# Editing a nanobody against ThiI

The target is thiamine biosynthesis protein ThiI from Gammaproteobacteria.

Target sequence: MKQKDNYITQQLEVIRSFGINDVILDIRTPDEQEESPLLLKNIVMQHLPFYKLSSHFATLDQSKCYLLYCTNGVMSRLQVLYLREQGFNNVKTYYIYD

Starting nanobody, numbered sequentially along the chain: QVQLVESGGGLVQAGGSLRLSCAASGYTSSILVYGWFRQAPGKEREGVAAMQWDNGLSLYADSVKGRFTISRDKGKNTVYLQMDSLKPEDTATYYCAAWYRITPDTAAKQWGQGTQVTVSS

Folding the sequences together gives this model.
């Protein structure tokens, strides 16, 4: 059976209306980002690996809504839940469907 | 650096139960998150459940919520997936994954070899 790995590039884009204050926050590890670059247009993007979120999220611009991205939605959903438990409500998950 | 070994898969009739185990060895003190994934033939690998190791915070795919339970034994560096009320559509190879820190600025992901779960009607 053929196994998919980290080289899958983002080729499907589910176009949703982005608010003017929305930022894509790529929370994947640096190696994942390098191997499978996220290439989106017309949206602000930042990188902050998931293991630095707890120490760094409060220093981000809190007037923005951060749409957390990871490859299959597991880590992003987990971190949104964690950040909301810490009192941050300016976070959502972002999916790119294959 | 981290090795993951899944066990507990097998053949079961619909409505039955299985418990998967994922034993971690190596640099286990650096593990931050465990995940369970599955892949059926011809489909994309999908996340099933995940747990943040230090506080036990857990998440489930909607398709398994209420039927599957992720749990841990910190003393054994082992995570479990209790699968109840199994359906034929749960048939897949199940993989354990761990995200672990290598340095303050880097992390890696490790997969296990997978364990087959087959649910017959």
């Amino acid at each position: 059976m053929k196994q998919k790995d980290n080289y899958i590039t983002q080729q499907l884009e589910v176009i949703r209306s982005f608010g003017i204050n929305d930022v894509i926050l790529d929370i994947r590890t640096p190696d994942e980002q390098e191997e499978s670059p996220l290439l989106l247009k017309n949206i602000v993007m930042q990188h902050l690996p998931f293991y630095k979120l707890s120490s760094h999220f409060a220093t981000l611009d809190q007037s923005k809504c951060y749409l957390l991205y990871c490859t299959n939605g597991v880590m992003s959903r987990l971190q949104v839940l964690y950040l909301r438990e810490q009192g941050f409500n300016n976070v959502k998950t972002y999916y790119i469907y294959d | 650096q981290v090795q993951l070994v899944e066990s507990g898969g097998g053949l079961v009739q619909a409505g039955g139960s299985l418990r998967l185990s994922c034993a971690a060895s190596g640099y286990t003190s650096s593990i931050l998150v465990y995940g369970w994934f599955r892949q059926a033939p011809g489909k994309e690998r999908e996340g099933v459940a995940a747990m943040q190791w230090d506080n036990g915070l857990s998440l489930y795919a909607d398709s398994v919520k209420g039927r599957f339970t992720i749990s841990r034994d910190k003393g054994k560096n082992t995570v479990y997936l209790q699968m109840d009320s199994l359906k034929p559509e749960d048939t897949a190879t199940y993989y354990c994954a761990a995200w672990y820190r290598i340095t303050p600025d880097t992390a890696a992901k490790q997969w296990g070899q997978g364990t087959q779960v087959t649910v017959s009607s």

Every structure and binding outcome described here is a computed prediction rather than a measurement.

## Step 1: Ser58Ile and Trp99Ile

Two binder residues become isoleucine: Ser58 in CDR2, which grazes target Leu81, and Trp99 in CDR3, which lies against target Phe50 and Met75. The predicted effect is strongly negative, and the starting design remains the running best. The variant has no reliable placement on the target. Isoleucine probably cannot replace the broad indole ring on this hydrophobic patch, although the two edits are not tested separately.

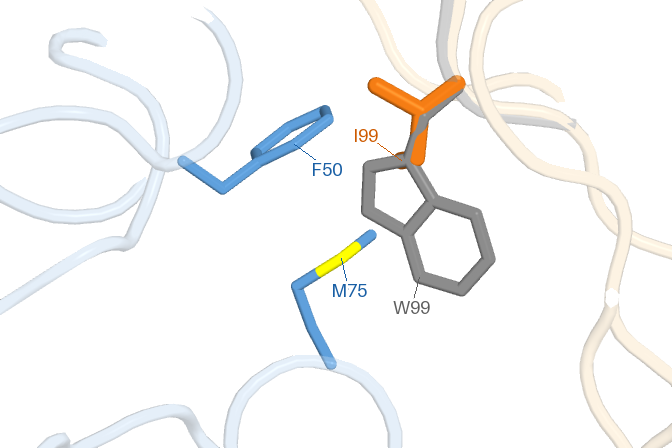
Trp99Ile laid onto the earlier pose, with the old side chain in gray, the new one in orange, and target Phe50 and Met75 in blue. Only one of the repeated predictions is pictured each time, with dashes for its possible hydrogen bonds; the discussion ignores those that don't recur across predictions.

## Step 2: Leu32Ile, Gln52Trp and Pro104Val

These edits span all three binder loops. Leu32 in CDR1 contacts target Phe50, Gln52 in CDR2 hydrogen-bonds to target Gln79, and Pro104 in CDR3 brushes target Tyr51 and Lys52. The variant ranks far worse, and no convincing complex forms. Tryptophan may be too bulky at position 52, or losing proline may loosen CDR3.

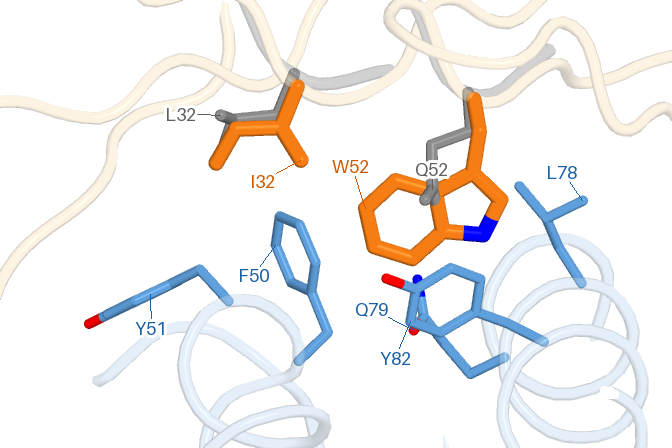
Gln52Trp and Leu32Ile with target Phe50, Tyr51, Leu78, Gln79 and Tyr82.

## Step 3: Asp105Asn and Thr106His

In CDR3, Asp105 makes a backbone hydrogen bond to target Tyr51 and a salt bridge with target Lys52, while Thr106 just reaches the same tyrosine. The pair of edits is predicted to be roughly neutral and is not kept. Asn105 preserves the backbone bond and hydrogen-bonds to Lys52, suggesting that the charge is dispensable. His106 only skims target Pro30, Asp31 and Tyr51.

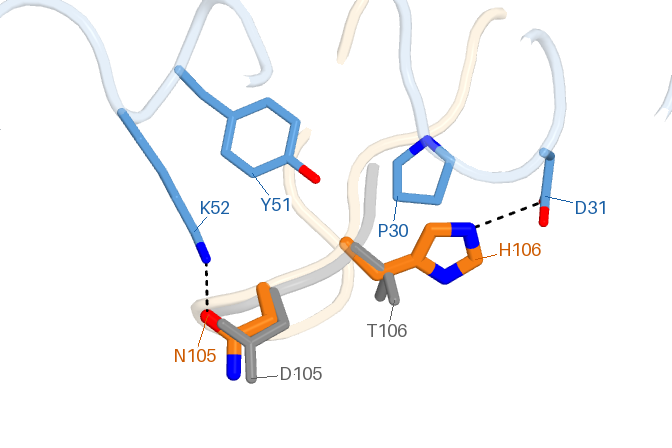
Asp105Asn and Thr106His near target Pro30, Asp31, Tyr51 and Lys52, with the old binder laid onto the new pose.

## Step 4: Val33Trp and Leu59Lys

Val33 in CDR1 sits against target Met75 and Leu78, and Leu59 in CDR2 against target Arg77 and Leu78. Computed binding goes down sharply, leaving no dependable pose. Tryptophan could overfill the valine's space, and lysine would bring a positive charge near Arg77. Either might be responsible.

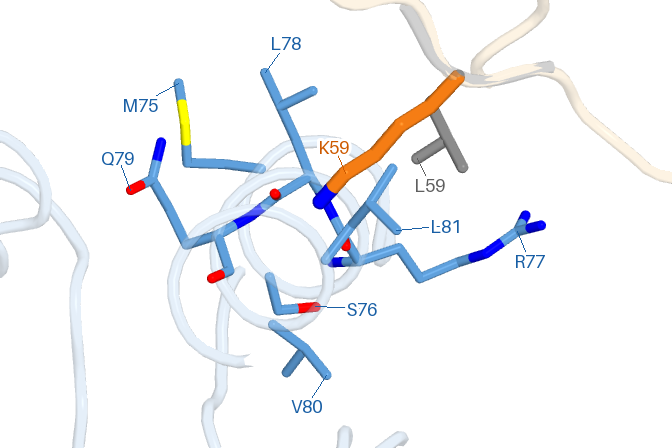
Leu59Lys laid onto the earlier pose, beside the target stretch from Met75 to Leu81.

## Step 5: Ser58Val, Ile102Lys and Thr106Arg

Binder Ser58 and Thr106 lightly touch target Leu81 and Tyr51, respectively, and Ile102 in CDR3 has no consistent partner. The predicted effect is positive, and all three edits enter the running best.

Lys102 and Arg106 both form salt bridges with target Asp31, and Arg106 also rests on target Pro30. Val58 stays marginal, while binder Arg101 loses its hydrogen bond to the backbone of target Tyr51. Long, positive side chains reaching an acidic residue plausibly explain the gain, though no single edit can be credited.

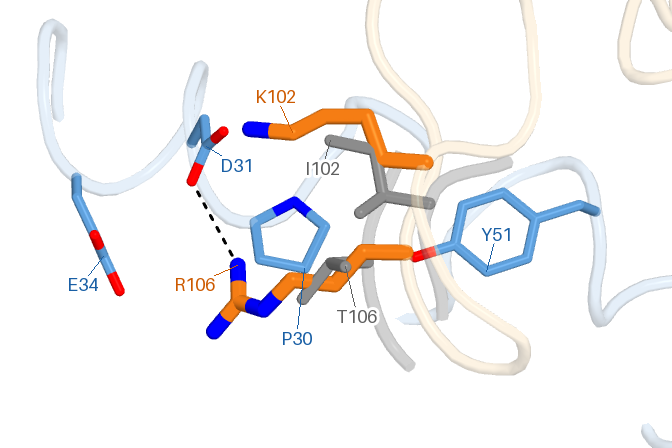
Thr106Arg and Ile102Lys with target Pro30, Asp31, Glu34 and Tyr51.

## Step 6: Val33Ile, Arg106Ser and Ala108Gly

Binder Val33 contacts target Met75 and Leu78, Arg106 engages target Pro30 and Asp31, and Ala108 in CDR3 grazes target Thr29. This variant is less likely to bind, by the model. Ile33 adds contact with target Phe50, Ser106 has a backbone hydrogen bond to target Tyr51 in place of arginine's contacts, and Gly108 has no lasting partner. The missing salt bridge may outweigh the additions.

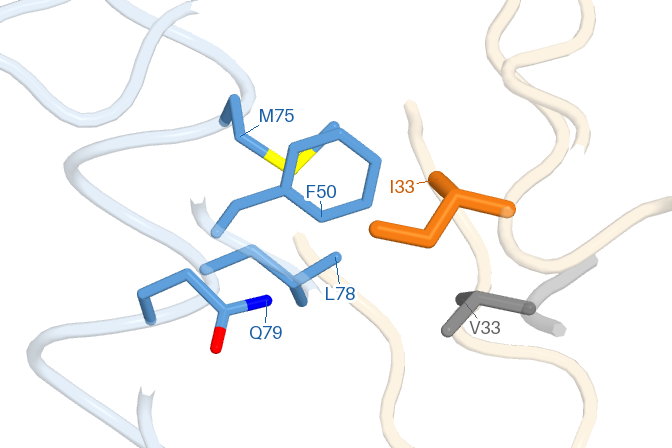
Val33Ile among target Phe50, Met75, Leu78 and Gln79.

## Step 7: Leu57Met, Leu59Phe and Lys109Leu

In CDR2, Leu57 lies along target Leu78, Leu81 and Tyr82, and Leu59 now meets target Val74, Arg77, Leu78 and Leu81. Lys109 in CDR3 brushes target Glu32 and Asn72. Computed binding is about level, so the running best stands.

Met57 exchanges Leu81 for target Glu85, Phe59 keeps all its partners but Leu81, and Leu109 makes no sustained contact. This target helix seems to accept several hydrophobic shapes without rewarding extra bulk.

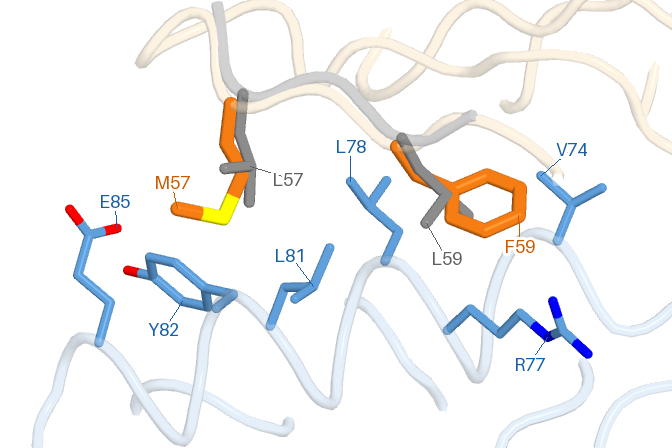
Leu59Phe and Leu57Met along target Val74, Arg77, Leu78, Leu81, Tyr82 and Glu85.

## Step 8: Leu57Asn and Trp99Glu

Polar side chains replace binder Leu57, which contacts target Leu78, Leu81 and Tyr82, and binder Trp99, which covers target Phe50 and Met75. The combination is predicted to be severely deleterious, and the binder finds no clear position. Burying an amide or a carboxylate against nonpolar groups sacrifices bonds to water, which probably makes both poor fits.

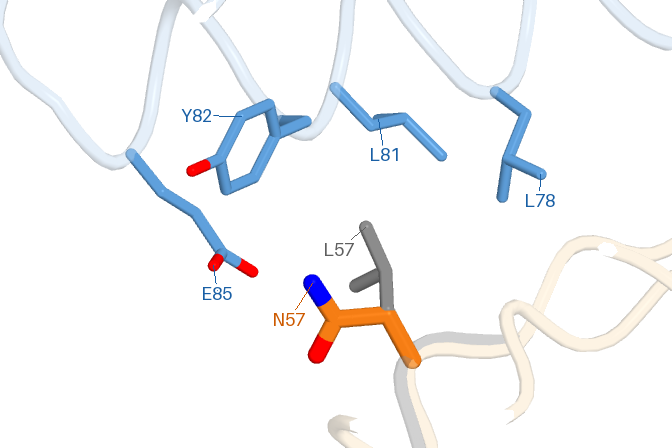
Leu57Asn laid onto the earlier pose, with target Leu78, Leu81, Tyr82 and Glu85.

## Step 9: Asn55Trp and Ala107Tyr

Aromatic rings replace Asn55 in CDR2, which skims target Tyr82, and Ala107 in CDR3, which nestles against target Phe50 and Tyr51. The design ranks far worse and yields no trustworthy complex. Tyrosine may not fit where a methyl group sits, though Trp55 could also interfere.

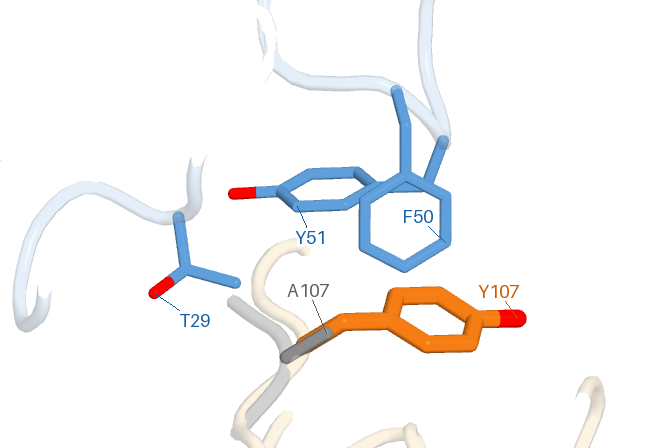
Ala107Tyr beside target Thr29, Phe50 and Tyr51.

## Step 10: Arg106Thr and Ala107Ser

Binder Arg106, the partner of target Pro30 and Asp31, reverts to threonine. Ala107, against target Phe50 and Tyr51, gains a hydroxyl. By the model, the variant is much less likely to bind, and its placement is uncertain. The starting design docks with Thr106, so suspicion falls on a polar group at 107, perhaps compounded by removing the salt bridge.

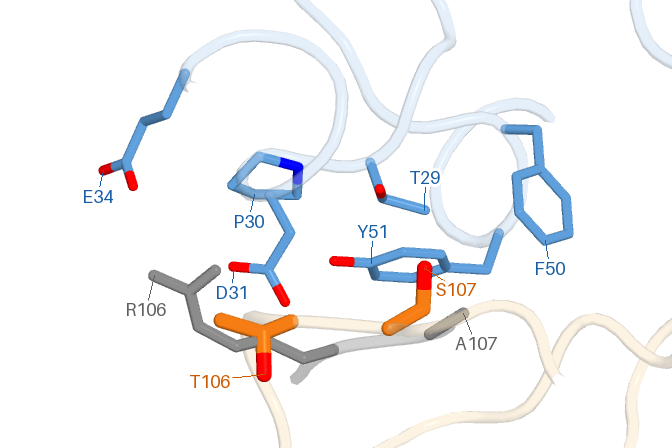
Ala107Ser and Arg106Thr near target Pro30, Asp31, Phe50 and Tyr51.

## Step 11: Leu57Ala and Leu59Gly

Both of these CDR2 leucines shrink. Between them they cover target Val74, Arg77, Leu78, Leu81 and Tyr82. Computed binding goes down steeply, with no credible pose remaining. Trimming both at once likely removes too much hydrophobic surface, and glycine may also make the binder's strand less stable.

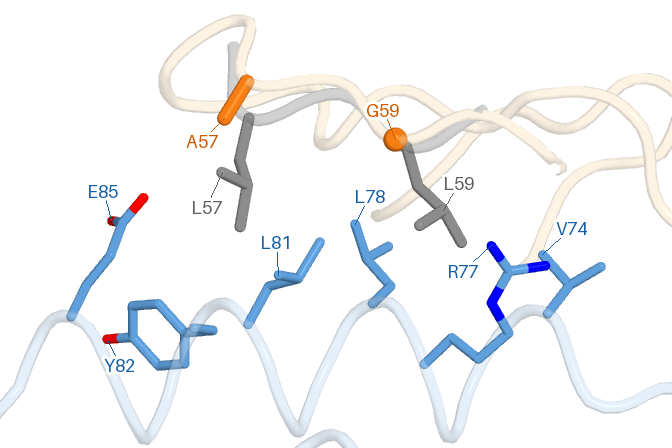
Leu59Gly and Leu57Ala laid onto the earlier pose, with target Val74, Arg77, Leu78, Leu81 and Tyr82.

## Step 12: Leu32Ile and Lys102Arg

Binder Leu32 touches target Phe50, and Lys102 pairs with target Asp31. Each is exchanged for a close chemical relative. The predicted effect is negative. Ile32 still meets Phe50, but Arg102 only grazes Asp31. The lost salt bridge is a possible cause, and it shows that keeping a charge need not preserve a modelled interaction.

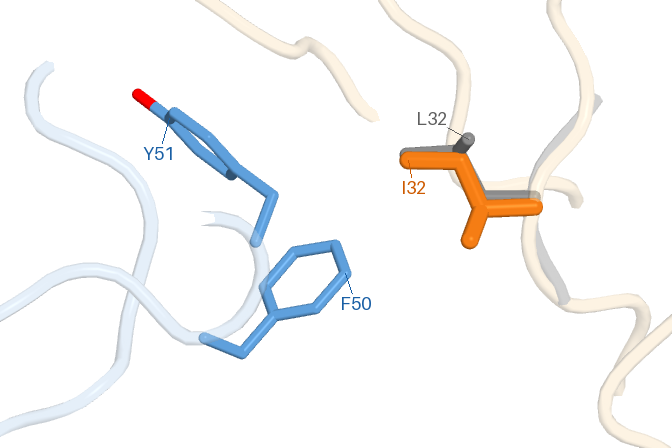
Leu32Ile next to target Phe50 and Tyr51.

## Step 13: Trp99Phe and Arg106Met

Binder Trp99, on target Phe50 and Met75, takes a smaller ring, while Arg106, at target Pro30 and Asp31, loses its charge. The variant ranks far worse and cannot be placed with confidence. Other designs dock with an uncharged residue at 106, which hints that phenylalanine is an inadequate substitute for tryptophan.

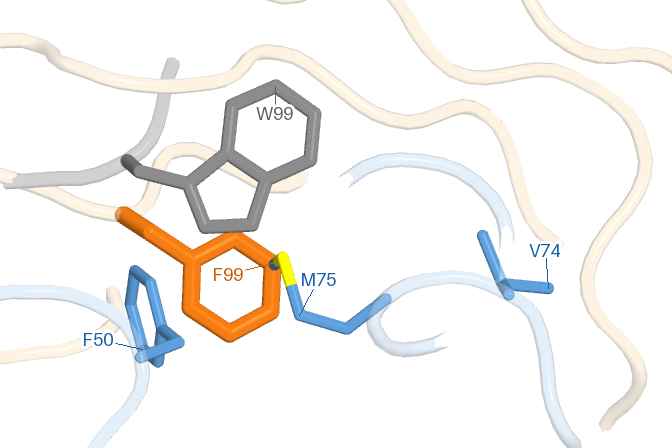
Trp99Phe with target Phe50, Val74 and Met75.

## Step 14: Lys102Arg, Arg106Met and Ala107Thr

Binder Lys102 and Arg106 both pair with target Asp31, and Ala107 adjoins target Phe50 and Tyr51. Together the edits are predicted to be strongly deleterious, and no well-defined complex emerges. They may weaken the attraction to Asp31 while pushing a branched, polar side chain against the aromatic rings.

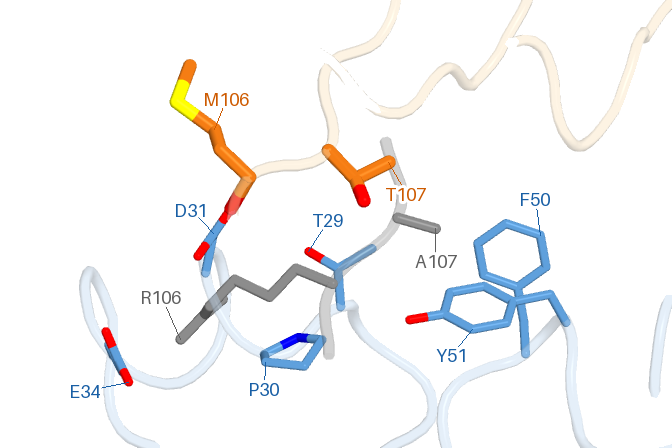
Ala107Thr and Arg106Met near target Pro30, Asp31, Phe50 and Tyr51.

## Step 15: Arg101Leu and Ala107Pro

In CDR3, Arg101 now only brushes target Tyr51, while Ala107 sits against that residue and target Phe50. Computed binding goes down. Yet Leu101 settles against Tyr51, and Pro107 adds target Thr29 and Pro30 to alanine's partners. The contacts do not explain this result, though proline might strain the loop.

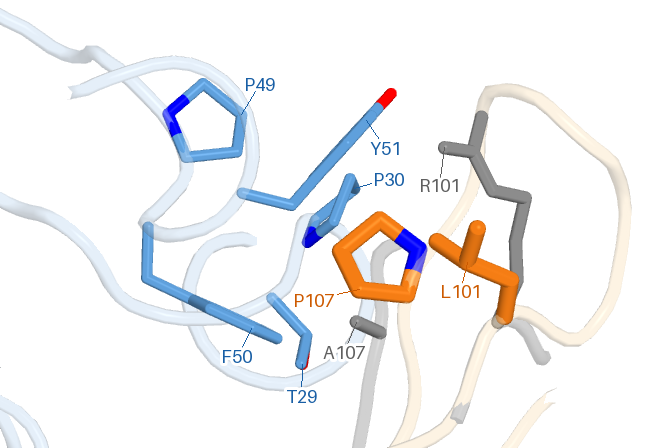
Ala107Pro and Arg101Leu with target Thr29, Pro30, Pro49, Phe50 and Tyr51.

## Step 16: Leu59Ala and Asp105Asn

Binder Leu59 spans target Val74, Arg77, Leu78 and Leu81, and Asp105 holds its backbone hydrogen bond to target Tyr51. The variant ranks better and becomes the running best.

Ala59 retains Arg77 and Leu78, and Asn105 keeps the backbone bond. Elsewhere in the binder, framework Arg45 gains a backbone hydrogen bond to target Asn72, and Ala50 meets target Val74. With Leu57 still present, a smaller residue at 59 may let this face settle closer. Asp105Asn was part of a neutral pair in step 3, but it could contribute here.

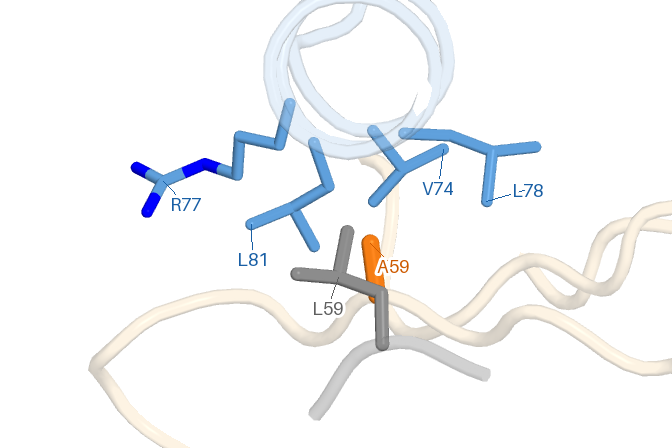
Leu59Ala facing target Val74, Arg77, Leu78 and Leu81.

## Step 17: Gln52Met and Ala108Lys

Binder Gln52 hydrogen-bonds to target Gln79 and leans on target Tyr82, while Ala108 just reaches target Asp31. The edits are predicted to be beneficial, and both join the running best.

Met52 gives up the hydrogen bond and lies against target Leu78 and Tyr82. Lys108 forms a salt bridge with Asp31, and binder Lys109 gains close contact with target Glu32. A flexible hydrophobic chain on the helix and another positive charge at the acidic patch could each help.

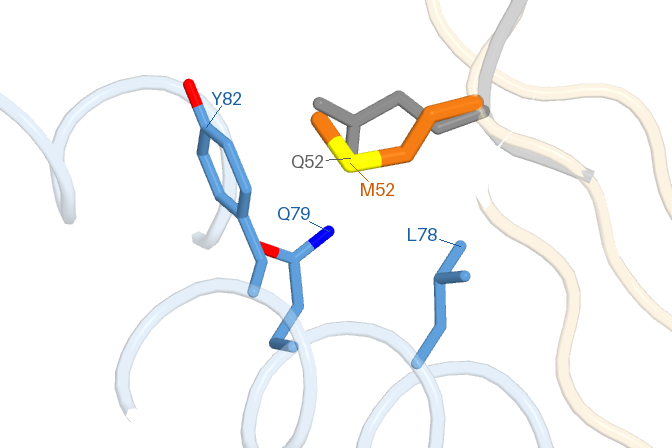
Gln52Met with target Leu78, Gln79 and Tyr82.

## Step 18: Leu32Val and Arg106Glu

Binder Leu32, on target Phe50, is shortened, and Arg106, paired with target Asp31, has its charge reversed. The model finds this design less likely to bind. Val32 maintains contact with Phe50, but Glu106 puts a negative charge close to Asp31. Replacing attraction with repulsion is the likeliest cost.

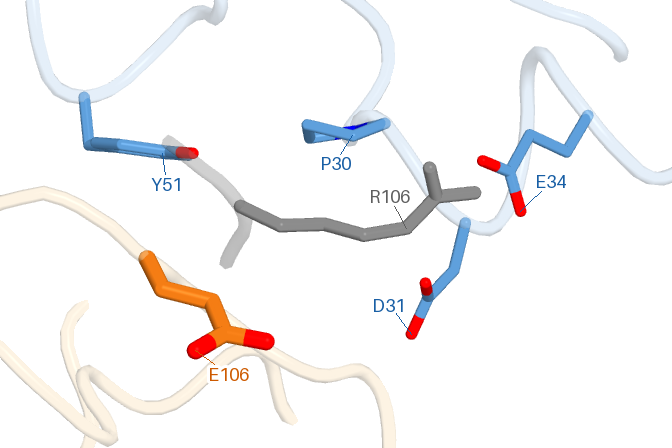
Arg106Glu near target Pro30, Asp31, Glu34 and Tyr51.

## Step 19: Leu57Tyr, Arg106Gln and Lys108Tyr

Binder Leu57 covers target Leu78, Leu81, Tyr82 and Glu85, while Arg106 and Lys108 form salt bridges with target Asp31. The predicted effect is negative. Tyr57 loses both target leucines, Gln106 merely grazes target Tyr51, and Tyr108 touches Asp31 without a complementary charge. Reduced hydrophobic contact and the missing salt bridges may both matter.

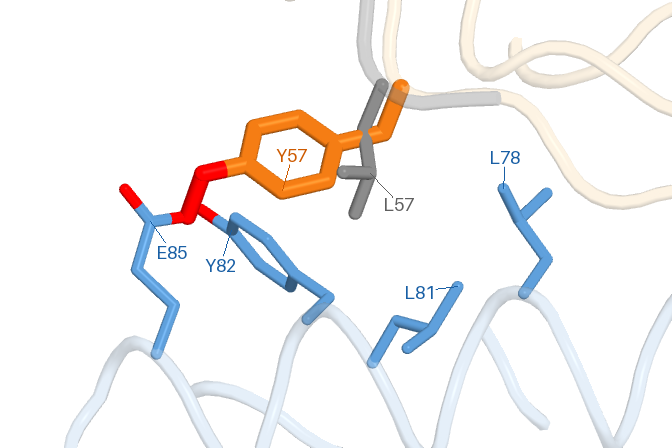
Leu57Tyr beside target Leu78, Leu81, Tyr82 and Glu85.

## What the predictions favor

The overall best design comes from step 17 and carries Gln52Met, Ser58Val, Leu59Ala, Ile102Lys, Asp105Asn, Thr106Arg and Ala108Lys. It ranks far better than the start, and its interface is predicted with moderate confidence.

Final sequence: QVQLVESGGGLVQAGGSLRLSCAASGYTSSILVYGWFRQAPGKEREGVAAMMWDNGLVAYADSVKGRFTISRDKGKNTVYLQMDSLKPEDTATYYCAAWYRKTPNRAKKQWGQGTQVTVSS

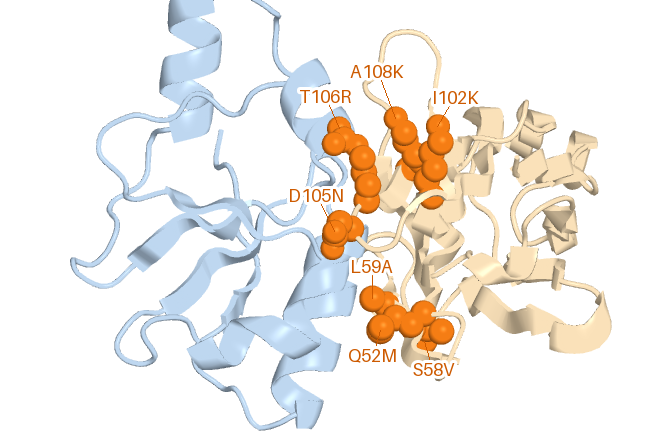
The final complex, with the target in pale blue, the binder in pale orange and the side chains that differ from the start as orange spheres.

Because every step combines edits, the preferences at single positions are inferences. Around target Phe50, Tyr51 and Met75, the predictions favor keeping binder Trp99, with aliphatic Leu32 and Val33 and a small, nonpolar Ala107. Every variant that changes 99 or 107 ranks worse, usually by a wide margin.

Along the target helix from Val74 to Glu85, they favor hydrophobic side chains of moderate size: methionine at binder position 52 and leucine, or perhaps methionine, at 57. Alanine suffices at 59 when Leu57 remains. The binder's framework supports this face, with Phe37 against target Asn72 and Val74, and backbone hydrogen bonds linking Arg45 and Gly47 to Asn72.

At target Asp31 and Glu32, they favor positive charge, supplied by binder Arg106, Lys108 and Lys109. Lys102 pairs with Asp31 when introduced but is not among the final design's main contacts. Binder position 105 holds a backbone hydrogen bond to target Tyr51 and appears to need no charge.

The predictions argue against bulky rings at binder positions 33, 52 and 107, polar groups on the hydrophobic patches, trimming 57 and 59 together, and removing or reversing the positive charges that face target Asp31.